Designing a minibinder against a putative aldolase

The target is a putative 4-hydroxy-4-methyl-2-oxoglutarate aldolase from a Dehalococcoidia bacterium, possibly one domain of the full protein. Its site spans helices, strands and loops, mixing hydrophobic and charged side chains.

Target sequence: MIGQAVERVDPAILRLLENVSTATLHTVLHRLGYSRVFMAGLRPFSRGRHLVGQALTVRYLPAREDFPPPTREEMPAYPQRVAIELVQPGDVMVIDAGGDCTAGTLGDILITRIAYRGGVGVVVDGALRDSPAIAELEIPCFARCAHAAASYTRLRAWDVNIPVRCAGVLVLPGDILVGDDDGVIVLPRAVARQAAELAAEQEQLEAYIRERVGAGTPLAEAYPPSDAFLAEYRARQTRTG

Starting binder, 65 residues: ASLYLKYKRRRIKRYMKYFKALIEELEENSDDDDDDDKEDKKEYERYYKILKKILKKVEEEAEEE

The binder's first helix meets target F67, E74, P79, V82, L86 and the N-terminus, while its second meets target P76, A77, E85 and R117. All structures and binding outcomes here are computed, with no experiment behind them. Each candidate is compared with the working design, the best so far, which is initially the starting binder. Substitutions always refer to the binder.

The first candidate bears F19W and L51H, and its complex is predicted to be looser. The larger W19 reaches beyond target L86 to V82 and E85, and H51 still meets target A77. Binder Y47, however, leaves target P76 for a hydrogen bond to E85, so the added bulk may disturb neighbouring packing.

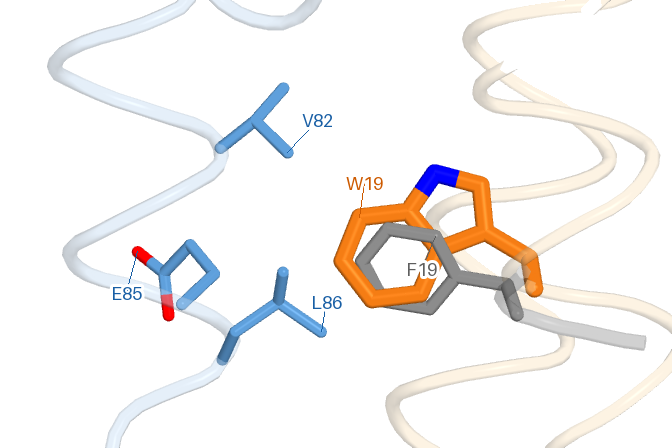
F19W beside target V82, E85 and L86, with the old side chain gray, the new one orange and target residues blue. Only one of the repeated predictions is pictured each time, with dashes for its possible hydrogen bonds; a bond that most other predictions lack is treated as absent in the text.

As for Y15W, I50G and E61N, predicted binding ends up far worse. Binder Y15 had rested on target I2, P79 and V82, and I50 on target P76. The variant cannot be placed reliably, so contacts offer no explanation, although glycine generally destabilizes helices.

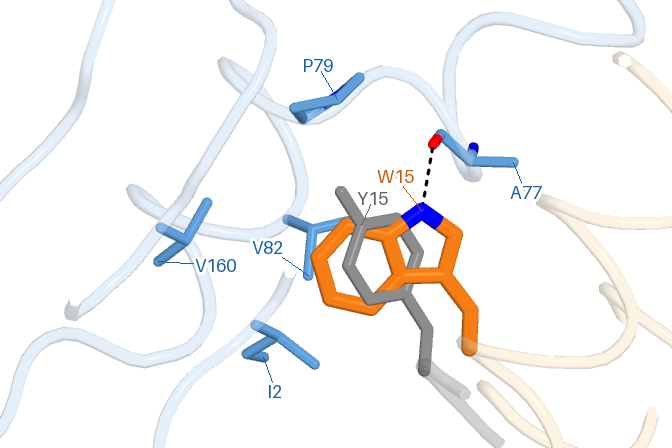
Y15W with target I2, P79 and V82.

When R11N, Y18Q and Y47N are introduced, the modelled complex is about as tight as before. N11 gives up target P79 and N47 gives up target P76. Q18 leaves the target's N-terminus but hydrogen-bonds to N161, while binder R14 pairs with target D159. Gains may offset losses, and the working design stays.

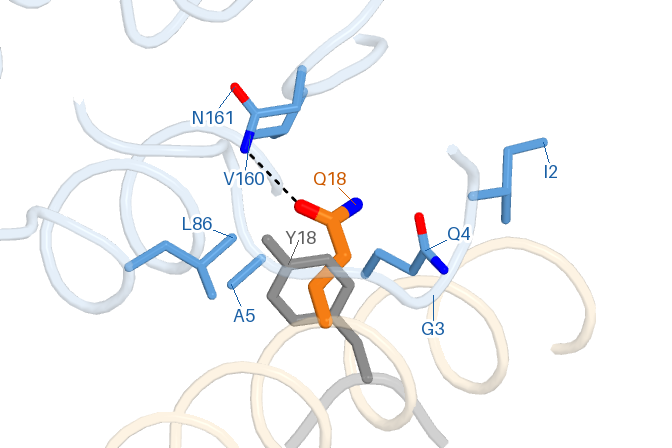
Y18Q with target A5, L86 and N161.

A candidate bearing Y4F, Y7R and F19M likely forms a looser complex. F4 loses target P68, and R7 only grazes target F67, where tyrosine lay against both F67 and W158. M19 keeps target L86. Lost aromatic packing is a plausible cause.

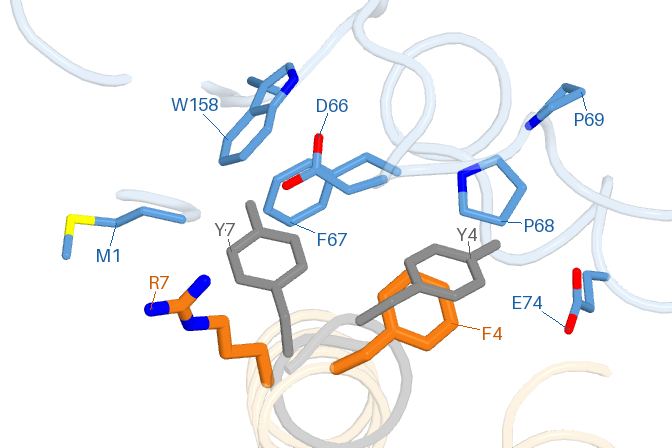
Y4F and Y7R with target F67, P68 and W158.

With E43N and Y47F, the binder is expected to bind worse. Neutral N43 escapes the like charge of target E85 but forfeits salt bridges to R113 and R117. F47 gains target V82, yet has no hydroxyl to bond with the P76 backbone. Either loss could contribute.

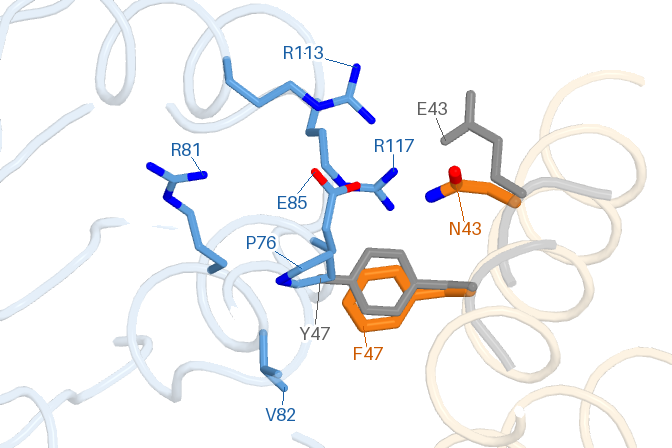
Y47F and E43N with target P76, E85, R113 and R117.

Introducing Y15W and Y18I weakens the predicted complex. W15 retains the tyrosine's partners, whereas I18 loses target Q4 and A5, including the backbone hydrogen bond. A short, branched side chain may reach too little of this surface, though the tryptophan could also be responsible.

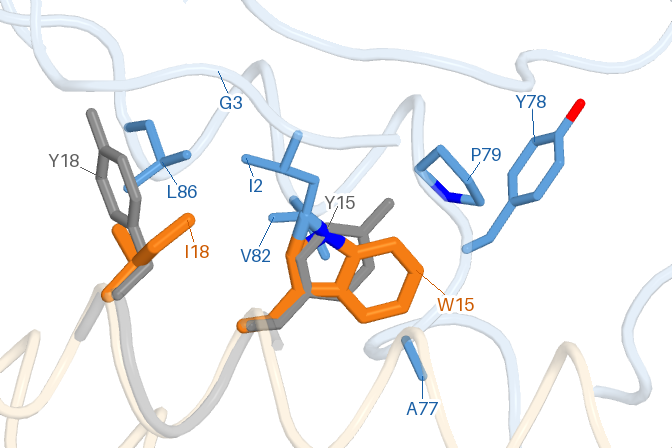
Y15W and Y18I with target I2, P79, V82 and L86.

The complex with K8Y and Y47M is likely far looser. Y8 cannot replace the lysine's salt bridge to target E74, and M47 keeps target E85 but loses P76. Binder Y18 also loses its bond to target A5. Several weakened contacts may add up.

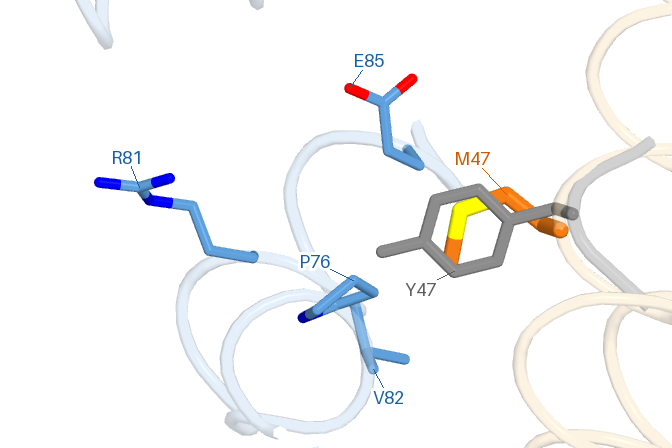
Y47M with target P76 and E85.

As for R14K and Y15L, the binder is predicted to bind worse. Position 14 goes from grazing the target's N-terminus to having no stable contact. L15 keeps target I2 and V82 but trades P79 for A77, suggesting that a flat ring suits the proline better.

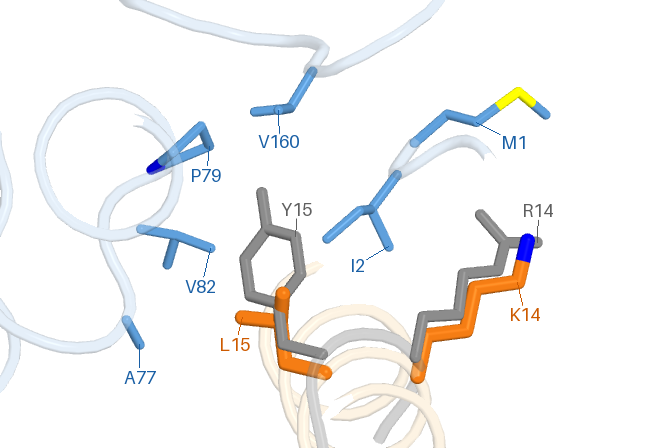
Y15L and R14K with target I2, A77, P79 and V82.

When I12L and Y47F are introduced, the computed complex is weaker. L12 still meets target A77, but binder I54 no longer does, and F47 again lacks the bond to target P76. The hydroxyl seems useful on this ring, although asparagine was tolerated here without that bond.

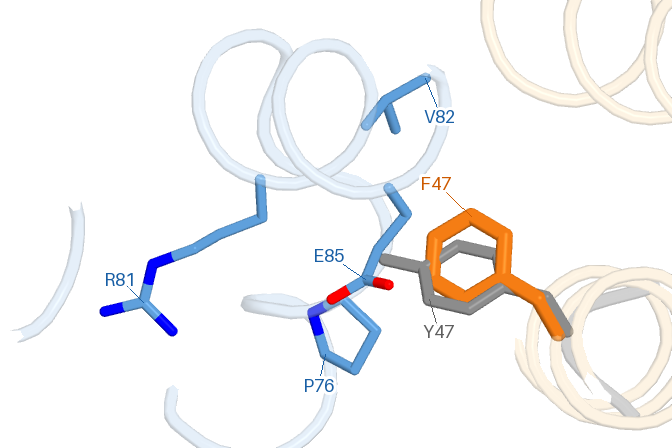
Y47F with target P76, V82 and E85.

The complex bearing L3M, Y4A and Y18F is likely no different. M3 and A4 both touch target F67, though A4 loses P68. F18 preserves the tyrosine's packing without its bond to target A5, which therefore looks dispensable. None of these is carried forward.

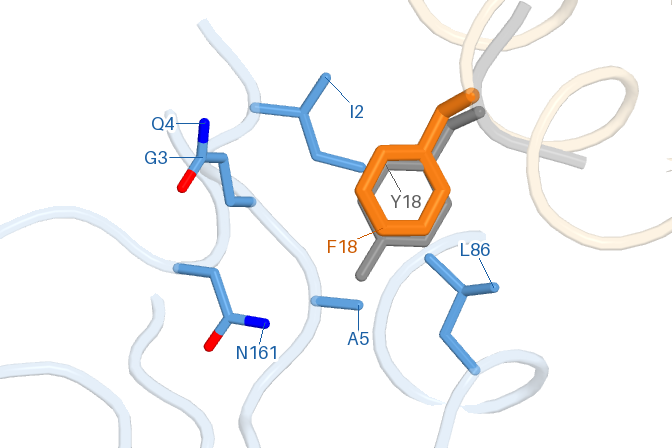
Y18F with target I2, Q4, A5 and L86.

With K8R, R11K and F19S, predicted binding ends up worse. R8 keeps the salt bridge to target E74, and K11 moves from target P79 to the W158 backbone. Small, polar S19 scarcely reaches target L86, while binder L3 and Y7 lose target F67. New polar contacts apparently fail to repay the lost packing.

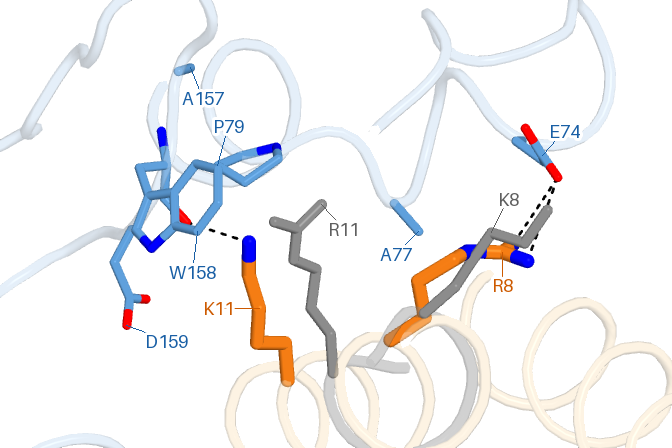
R11K and K8R with target E74, P79 and W158.

When R11S, Y15F and Y18Q are introduced, the predicted complex is tighter. S11 makes no lasting contact, and F15 keeps target P79 and V82 while exchanging I2 for V160. Q18 trades the target's N-terminus for hydrogen bonds to N161 and the V160 backbone, and binder R14 pairs with target D159. Closer engagement of this segment may explain the gain, but Y18Q also appeared in a neutral candidate, so credit belongs to the set. This becomes the working design.

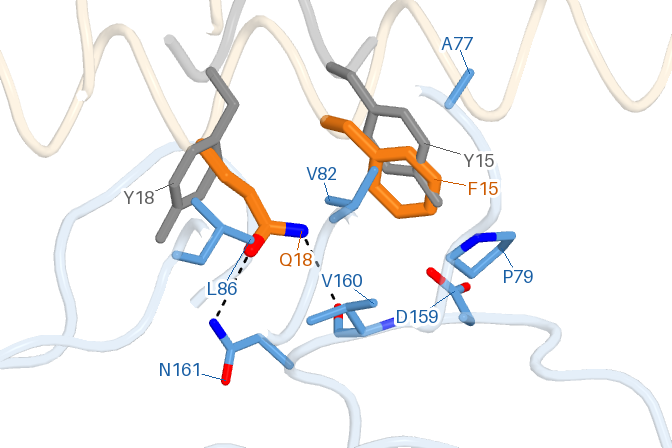
Y18Q and Y15F with target P79, V82, V160 and N161.

A candidate adding K8Q and D40M likely forms a tighter complex. Q8 replaces the salt bridge to target E74 with a hydrogen bond, and hydrophobic M40 settles against target P89, which aspartate only brushed. Binder Y4 now bonds to target E74 and R156 instead of the P68 backbone, and the repulsion between binder E61 and target E74 disappears. Either substitution may help, and both join the working design.

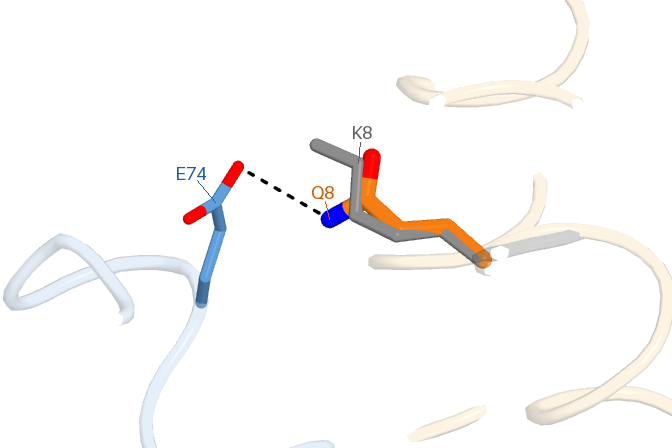
K8Q with target E74.

As for F19L and Y47R, the binder is expected to bind far worse. The original rings covered target P76, E85 and L86. Removing both may undermine that patch, but no trustworthy placement emerges to confirm it.

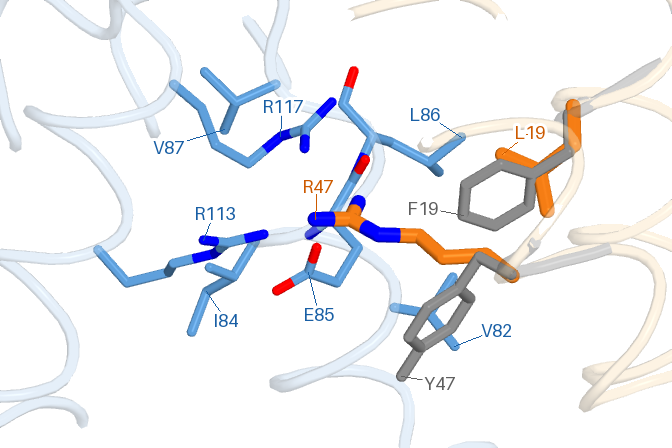
Y47R and F19L, laid onto the earlier design's pose, with target E85, L86 and R117.

Introducing L3P and R14N gives a weaker modelled complex. P3 reaches target P68, and N14 trades the salt bridge with target D159 for a bond to the G3 backbone. Binder Y4 loses its bonds to target E74 and R156, perhaps because proline alters the start of the helix.

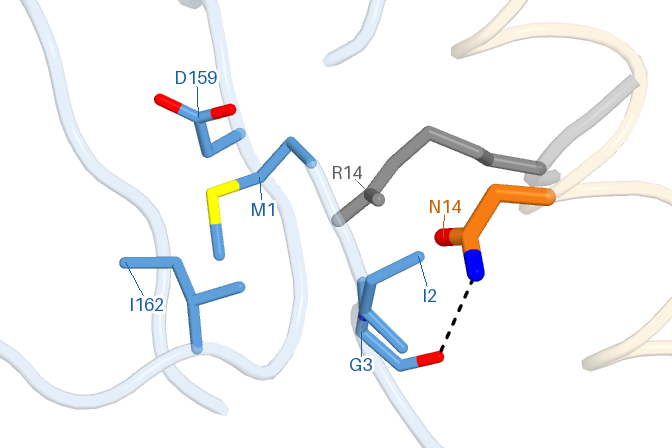
R14N with target I2, G3 and D159.

The complex bearing R14N and Y47N is likely no different, and the working design stays. N14 again swaps target D159 for G3, while N47 keeps target E85 without P76. The salt bridge seems replaceable, which points toward L3P as the previous candidate's problem.

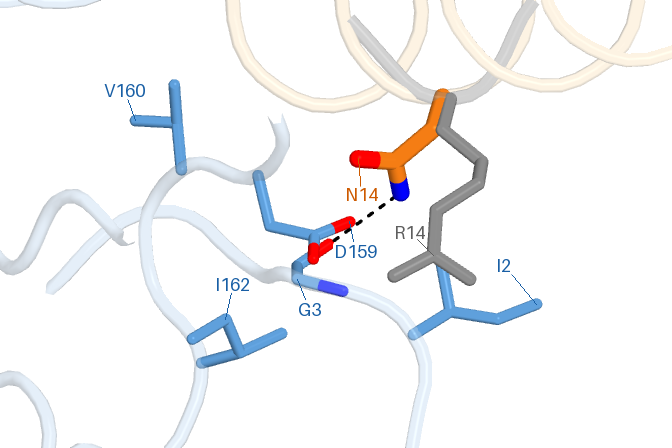
R14N with target I2, G3 and D159.

With Y7P and L22V, the binder is predicted to bind worse. P7 loses both packing and a backbone bond at target W158 and hardly meets F67. The shorter V22 keeps target Q88 but loses L86. Binder Y4 again loses its hydrogen bonds, consistent with proline distorting the helix.

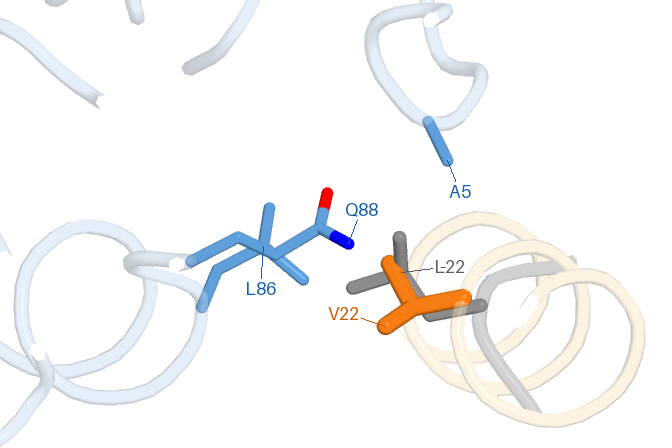
L22V with target L86 and Q88.

When E25R and Y47N are introduced, the computed complex is essentially unchanged. R25 adds bonds to the backbone of target A5 and V6 and packs against E7. N47 loses target P76, and binder A21 loses target Q4 and A5. The changes may cancel, and neither substitution is kept.

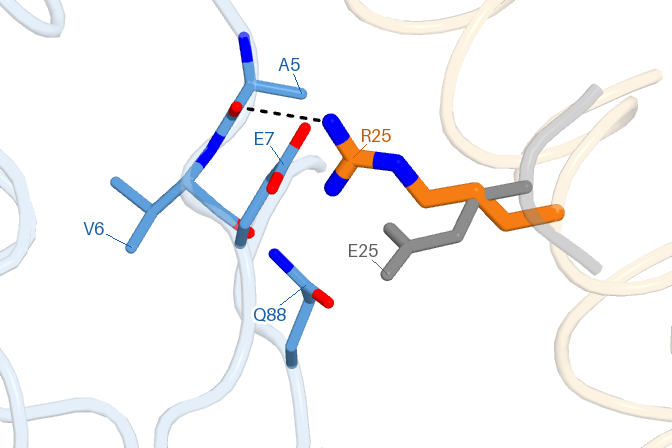
E25R with target A5, V6 and E7.

The best design overall carries K8Q, R11S, Y15F, Y18Q and D40M. It has a confidently modelled interface and is predicted to bind better than the starting binder.

Final sequence: ASLYLKYQRRSIKRFMKQFKALIEELEENSDDDDDDDKEMKKEYERYYKILKKILKKVEEEAEEE

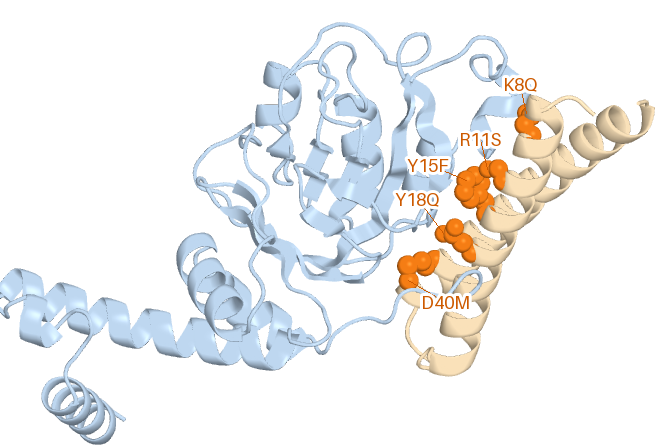
The final complex, with the target pale blue, the binder pale orange and side chains that differ from the start as orange spheres.

The predictions favor an aromatic face on the binder's first helix: Y7 against target F67 and W158, F15 against target P79 and V82, and F19 against target E85 and L86. Binder I12, I50, L51 and I54 supply hydrophobic cover for target P76 and A77, with L22 on target L86 and M40 on target P89. Since substitutions always came in groups, individual preferences remain inferences.

Around this core, the predictions favor polar partners: binder Y4 and Q8 for target E74, binder Q18 for target N161 and the V160 backbone, and acidic binder E43 for target R117. Binder position 11 can be small, and position 14 tolerates arginine or asparagine. Position 47 accepts tyrosine or asparagine, whereas candidates with phenylalanine, methionine or arginine there fare worse. The changes to avoid, on these predictions, are proline early in the first helix, tryptophan or leucine at position 15, and replacing Y7 or F19.